The target was an archaeal protein containing a transcriptional coactivator p15 (PC4) C-terminal domain.

Target sequence: MANRPIKKFKSGSLEAAIWFNERENNGEIVGFKTVSLKKSWKDKEKDVWRNETLNIRKQDIAKLLVILNKVQEELLLNKEDNENE

Starting nanobody, numbered sequentially along the chain: QVQLVESGGGLVQAGDSLRLACAASGITVSTYNMGWFRQAPGKEREYIARISSRDGKTYYADSVKGRYTISRDNAKNTAYLQMNSLKPEDTANYYCAADDAEYIDDNMELADYWGQGTQVTVSS

Predicted starting complex, target first:
Amino acid sequence: MANRPIKKFKSGSLEAAIWFNERENNGEIVGFKTVSLKKSWKDKEKDVWRNETLNIRKQDIAKLLVILNKVQEELLLNKEDNENE
Amino acid sequence: QVQLVESGGGLVQAGDSLRLACAASGITVSTYNMGWFRQAPGKEREYIARISSRDGKTYYADSVKGRYTISRDNAKNTAYLQMNSLKPEDTANYYCAADDAEYIDDNMELADYWGQGTQVTVSS
């Protein structure tokens, strides 16, 4: 059966999900959590939704938040250069 | 396997009321966000209403606020849309949607599960 996330968060075309996974390690079942980030968009030509997914580790969340915040700050500094059209 | 089946559509006159039902299988209506959307010919699908699984709070598009009510019956595993004071511009195919995601700032437009729709036609 397909694995389902234990929790999902959606905002517009973005989704973050938490997954519970199991792995056999020396005859033992070990549980661990992973995270996925998904961005969806509509293919205008075929009227079909597409997506791309990035799988990240739990320990990478804080790093990602910091670098994305830095990107946002940089974009705000150059507001007049955003695509107004 | 998840299935959402809408019913209750039909031809009515302006000012009438109609109640749509969305019978669910493969999911539990009480633990899913349930929503209603509509699509008129040649138009984009439009958000109408949703009910949050987390706290049961209801939300409505401005175009139907005060006229429509979303609800659910957990024993029947069914969501409902009560439509009052119907207008010709309410004519559309109405779709039920379901998703167990927490939505931060949108209205389930990319829900995981969708029904096939039920036609509502409001004549003047």

All structures and binding outcomes described here were predicted by a model, and none were measured.

## Design 1

D99Y, A101Q and Y103W changed the nanobody's CDR3 loop. Asp99 had formed salt bridges with the target's Lys8 and Lys10, Ala101 had rested against both, and Tyr103 against Lys10. The design ranked far lower than its parent sequence, the starting nanobody. The model could not place it reliably, perhaps because it had lost a negative charge and gained bulk beside the two lysines.

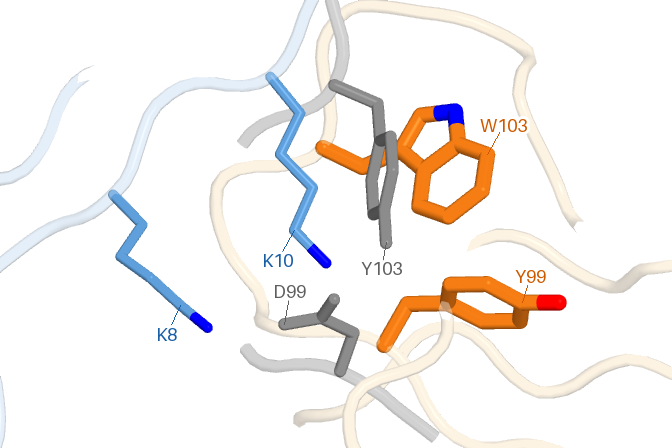
Y103W and D99Y near target Lys8 and Lys10, with old side chains gray, new ones orange and target residues blue. Throughout, dashed lines are the polar contacts of just the one model drawn; the description keeps to bonds found in a majority of the models.

## Design 2

Next came D100S, Y103H and L110F, all in CDR3. Asp100 had paired with target Arg4 and Lys8, and Tyr103 had touched Lys10. Leu110 had lain against target Ser13 and Trp49, its backbone hydrogen-bonded to Lys10.

The ranking hardly moved, and the parent sequence stayed. Ser100 only grazed the target's Lys8, His103 still touched Lys10, and Phe110 additionally reached Gly12. Extra packing may have offset the lost salt bridges.

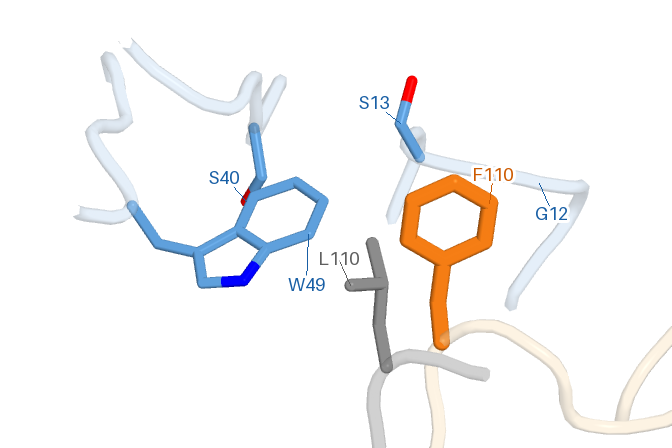
L110F beside target Gly12, Ser13 and Trp49.

## Design 3

D99E, E102W and D112W altered three CDR3 acids. Asp99 and Asp112 had each paired with target Lys8 and Lys10. Glu102 had formed a salt bridge with target Lys7, packed against Phe9, and made backbone hydrogen bonds with Lys8 and Lys10.

By the model, this design was far less likely to bind, and no dependable complex emerged. Two bulky, neutral tryptophans were probably poor substitutes for acids facing a lysine-rich strand.

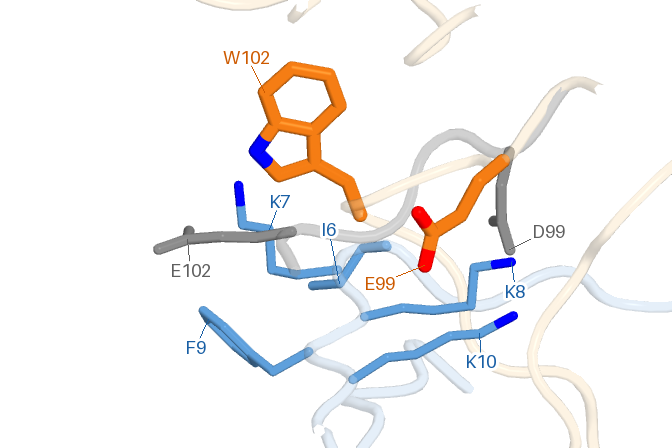
E102W and D99E, overlaid on the parent pose, along target residues Ile6 to Lys10.

## Design 4

Y103F removed the hydroxyl from the ring touching target Lys10, while L110I reshaped the side chain against target Ser13 and Trp49. The pair ranked higher and became the parent sequence. Both positions kept their contacts, and the nanobody's Asp99 gained packing against target Lys10. The fit may have been snugger, but the contacts did not show which mutation helped.

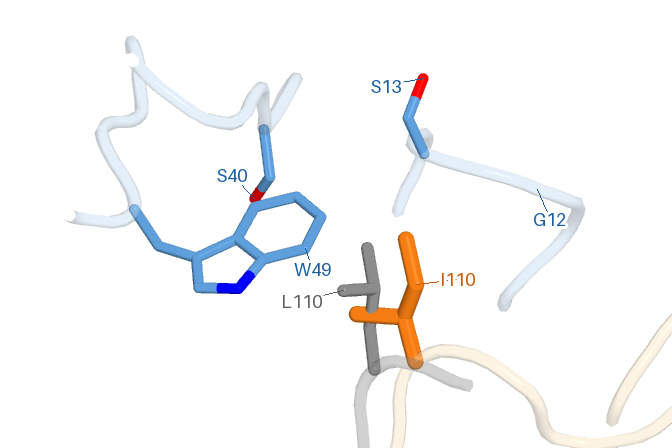
L110I beside target Gly12, Ser13 and Trp49.

## Design 5

A101Q enlarged the alanine lying against target Lys8 and Lys10, and F103Y restored the tyrosine beside Lys10. Together they were predicted to impair binding severely, leaving no reliable pose. Since the starting nanobody had accommodated Tyr103, Gln101 was the likelier cause, suggesting little room at that position.

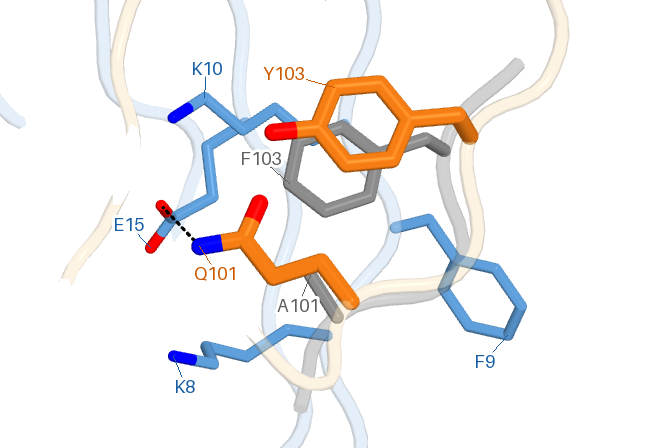
A101Q and F103Y near target Lys8, Phe9, Lys10 and Glu15.

## Design 6

D100K alone reversed the charge of the residue paired with target Arg4 and Lys8. The design ranked far lower, and the model found no convincing placement. Serine had been tolerated here in design 2, so repulsion between the new lysine and those basic residues probably mattered more than losing the salt bridges.

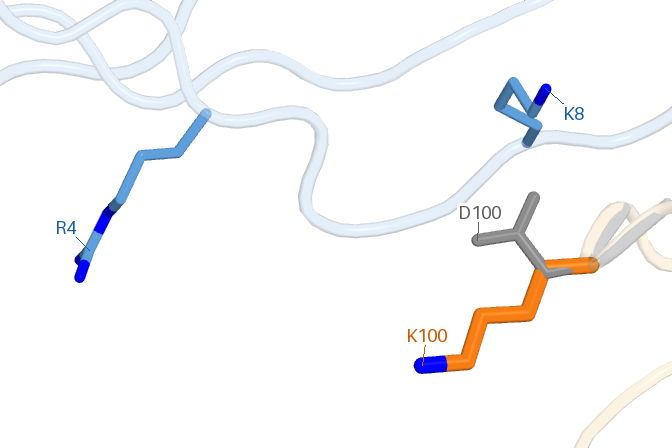
D100K beside target Arg4 and Lys8.

## Design 7

R54D changed a CDR2 residue with no steady target contact. With it came A101K, against target Lys8 and Lys10, and F103D, against Lys10. Predicted binding fell sharply, and the pose became uncertain. Lys101 plausibly brought both crowding and positive charge to the target's lysines, although losing the nanobody's ring at 103 could also have contributed.

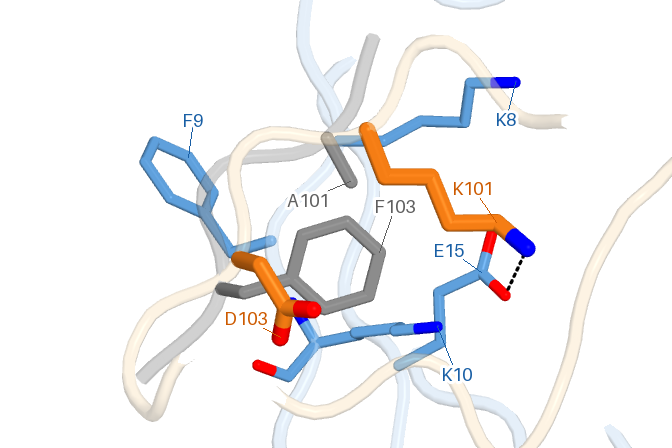
A101K and F103D near target Lys8, Phe9, Lys10 and Glu15.

## Design 8

V29I, at a CDR1 position with no steady contact, accompanied I104F and I110L. The backbone of Ile104 had hydrogen-bonded to target Lys10 and Ser11, while Ile110 had touched Ser13 and Trp49.

The design ranked lower. Ile29 made no lasting contact and Leu110 kept the existing ones, but Phe104 lost its hydrogen bonds, and the nanobody's Glu102 lost its salt bridge to target Lys7. The larger ring may have pried the loop from the target strand.

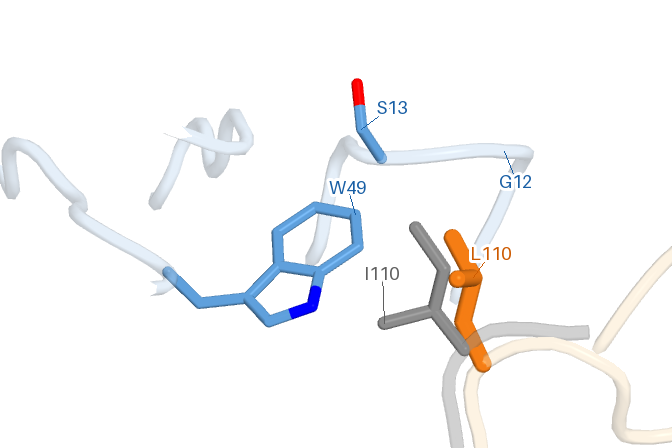
I110L beside target Gly12, Ser13 and Trp49.

## Design 9

E102D shortened the acid paired with target Lys7. D106S replaced a CDR3 residue that had touched target Ser11 and hydrogen-bonded to the Gly12 backbone. The model judged this design less likely to bind. Asp102 kept all the glutamate's contacts, whereas Ser106 only brushed target Gly12. Either that loss or poorer geometry with the shorter acid could have been responsible.

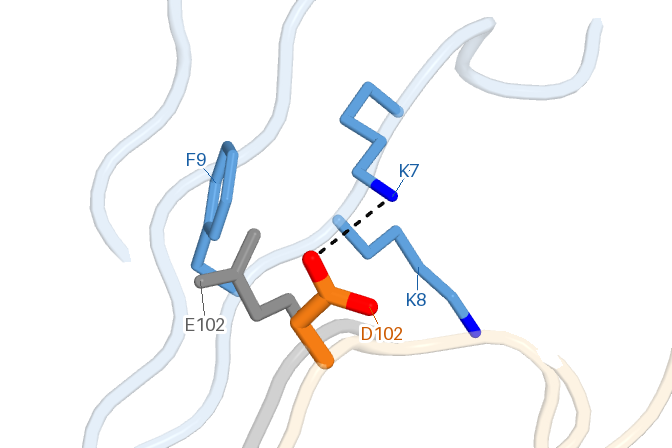
E102D beside target Lys7, Lys8 and Phe9.

## Design 10

E102Y replaced the acid paired with target Lys7, and I110G removed the side chain against target Ser13 and Trp49. The ranking dropped steeply, with no trustworthy pose. Giving up a salt bridge and a packing contact while making the loop more flexible was probably too costly.

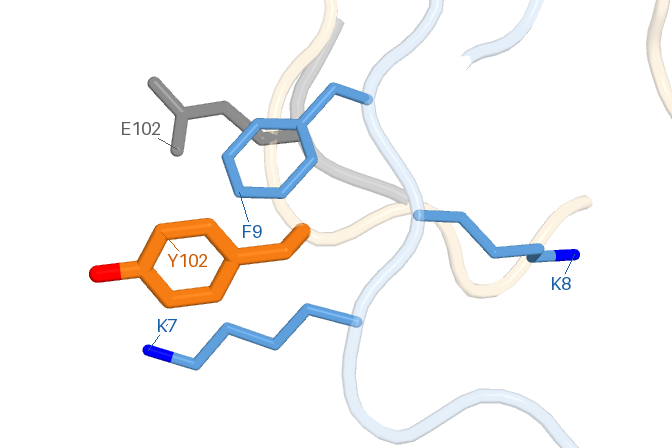
E102Y beside target Lys7, Lys8 and Phe9.

## Design 11

D100G removed the acid paired with target Arg4 and Lys8, while A101R put a long, basic side chain where alanine had touched Lys8 and Lys10. The combination was predicted to impair binding greatly and could not be placed with confidence. Crowding and repulsion at 101 again seemed likely, though the glycine's effect could not be separated.

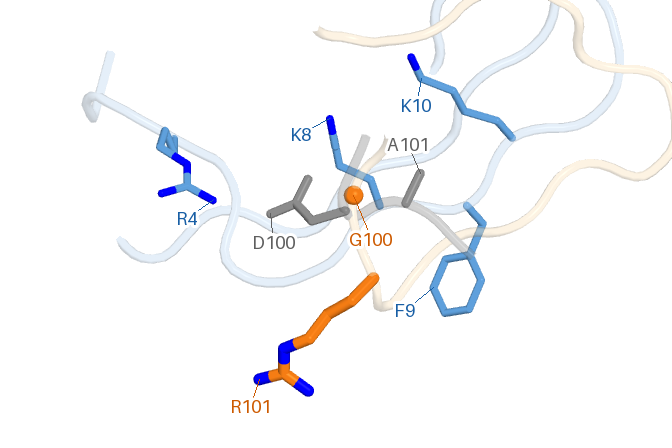
A101R and D100G, overlaid on the parent pose, near target Arg4, Lys8, Phe9 and Lys10.

## Design 12

Y32E changed the CDR1 tyrosine that had hydrogen-bonded to target Arg4. This single mutation was predicted to improve binding and was carried into the parent sequence. Glu32 formed a salt bridge with that arginine, and the nanobody's Asp100 gained packing against it. An opposite charge apparently suited the arginine better than a neutral hydroxyl.

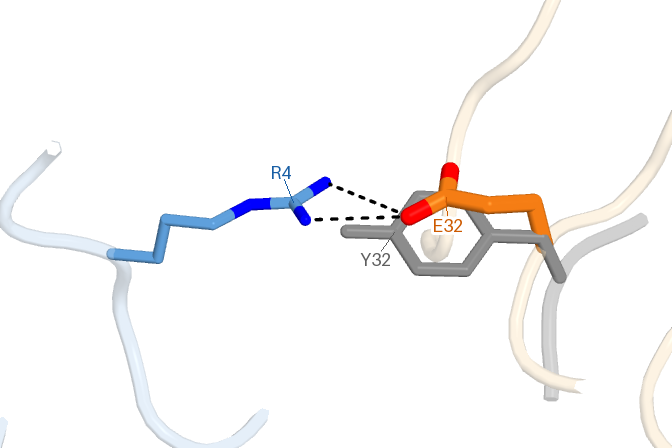
Y32E beside target Arg4.

## Design 13

D106G, I110F and Y113F all fell in CDR3. Asp106 had hydrogen-bonded to the target's Gly12 backbone, Ile110 had touched Ser13 and Trp49, and Tyr113 had only grazed Arg4.

The design ranked higher and became the parent sequence. Gly106 made no steady contact, but the nanobody's Asp105 took over the bond to target Gly12 and, with Ile104, packed against Ser11. Phe110 extended its contacts to target Gly12, and Phe113 settled against Arg4, while Asp99 and Asp100 lost some packing. Broader ring contacts and a rearranged loop may both have helped.

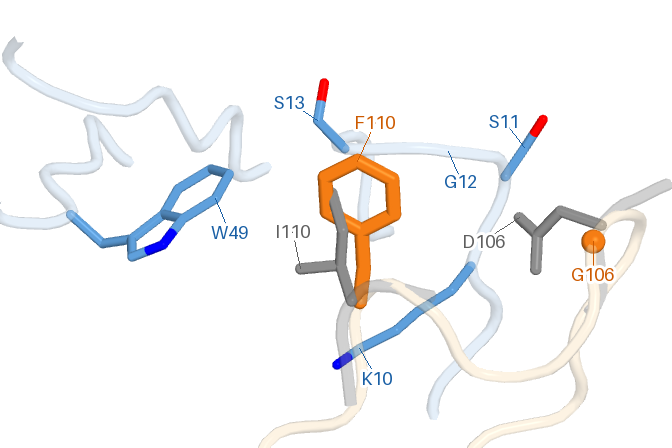
I110F and D106G near target Lys10 to Ser13 and Trp49.

## Design 14

D99F replaced the acid paired with target Lys8 and Lys10, and F113Y returned a hydroxyl to the ring against Arg4. The result was far less likely to bind, by the model, and its position was unresolved. Earlier parent sequences had carried Tyr113, so losing Asp99 was the more plausible cause.

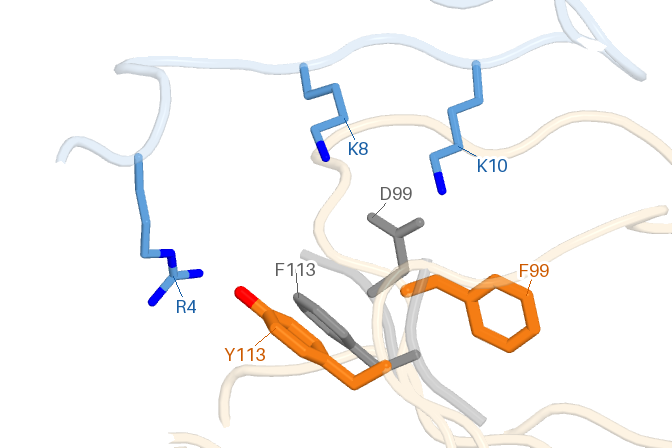
D99F and F113Y near target Arg4, Lys8 and Lys10.

## Design 15

A111L enlarged a CDR3 residue that had barely reached target Lys10, and F113L replaced the ring against Arg4. The design ranked far lower. Each leucine made only glancing contact, and the nanobody's Ile104 stopped packing against target Lys10. Leucine may have covered the flat arginine group less well than a ring, but these modest changes did not fully explain the drop.

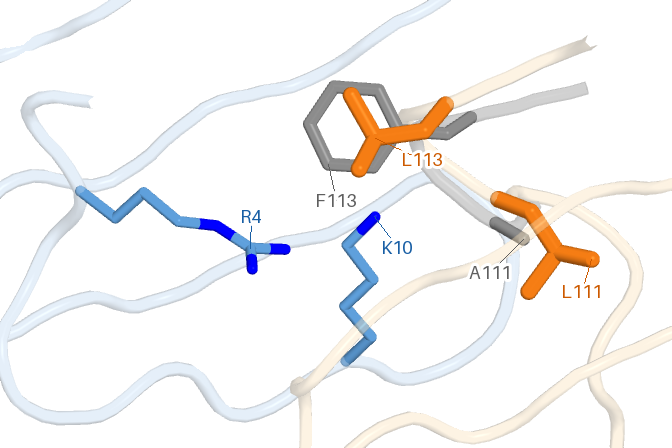
F113L and A111L near target Arg4 and Lys10.

## Design 16

D105W replaced the acid hydrogen-bonded to target Ser11 and the Gly12 backbone. D112L replaced one paired with target Lys8 and Lys10, though it also lay near the like-charged Glu15. Predicted binding suffered badly, and no credible pose remained. Any relief of that repulsion was probably outweighed by the lost polar contacts or the tryptophan's bulk.

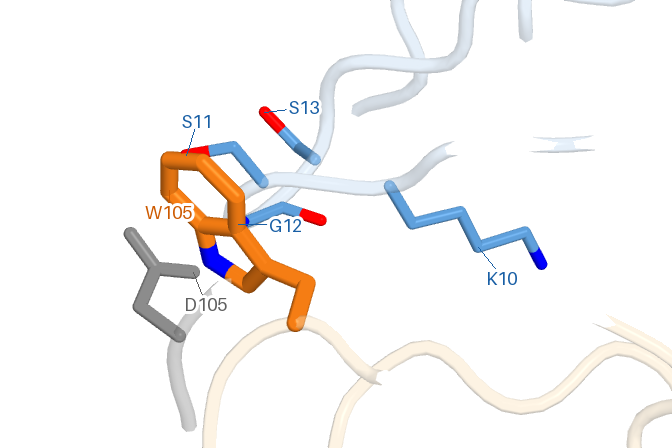
D105W, overlaid on the parent pose, near target Lys10 to Ser13.

## Design 17

E32D and F113I altered two nanobody residues at target Arg4, one forming a salt bridge and the other packing against it. The design ranked lower. Neither replacement held steady contact with the target, suggesting that aspartate was too short and isoleucine a poor stand-in for the ring.

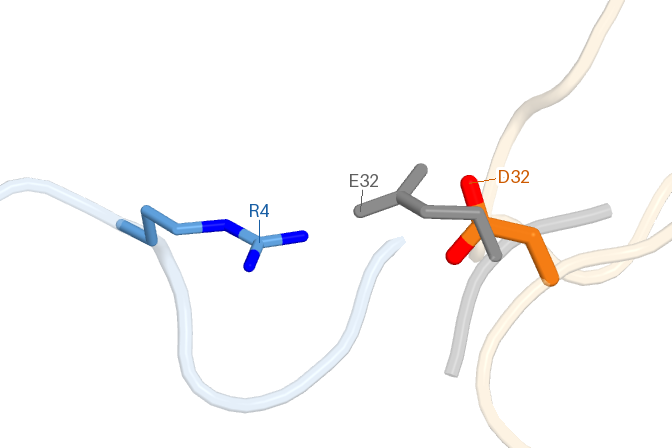
E32D beside target Arg4.

## Design 18

E32Y and E102Y put tyrosines in place of the glutamates paired with target Arg4 and Lys7, respectively. They were predicted to impair binding heavily. Tyr32 made no steady contact. Tyr102 packed against target Lys7 and Phe9, but both it and Ile104 lost their backbone bonds to Lys10, while Phe103 shifted toward Lys8 and Phe9. Without the two salt bridges, the loop appeared to slip along the target strand.

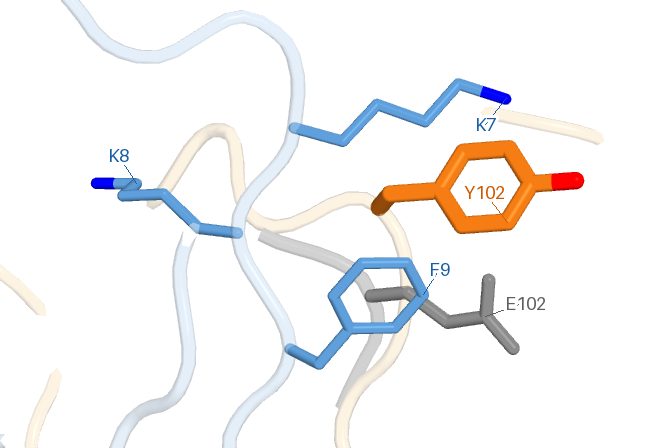
E102Y beside target Lys7, Lys8 and Phe9.

## What the predictions favored

Design 13 was the best overall. It ranked far above the start, with a moderately confident predicted interface, and differed by Y32E, Y103F, D106G, L110F and Y113F.

Final sequence: QVQLVESGGGLVQAGDSLRLACAASGITVSTENMGWFRQAPGKEREYIARISSRDGKTYYADSVKGRYTISRDNAKNTAYLQMNSLKPEDTANYYCAADDAEFIDGNMEFADFWGQGTQVTVSS

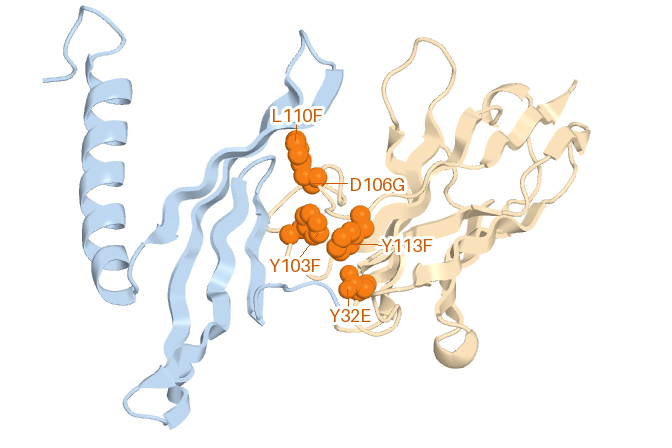
The final complex, with the target pale blue, the nanobody pale orange and side chains changed from the start as orange spheres.

The predictions favored an acidic CDR3 lying along the target's basic strand, held by backbone hydrogen bonds from nanobody positions 102, 104 and 110. Asp99 and Asp112 paired with target Lys8 and Lys10, Asp100 with Arg4 and Lys8, and Glu102 with Lys7. Asp105 supplied hydrogen bonds to target Ser11 and Gly12, and in CDR1, Glu32 had the charge and reach for Arg4.

Around these charges, the favored nanobody had a small alanine at 101, isoleucine at 104, and phenylalanines at 103, 110 and 113, against target Lys10, Trp49 and Arg4, respectively. Most of these preferences were inferred from combined mutations. The model's results argued against positive charge at 100, larger side chains at 101, and bulky neutral residues in place of the acids at 99, 102, 105 and 112.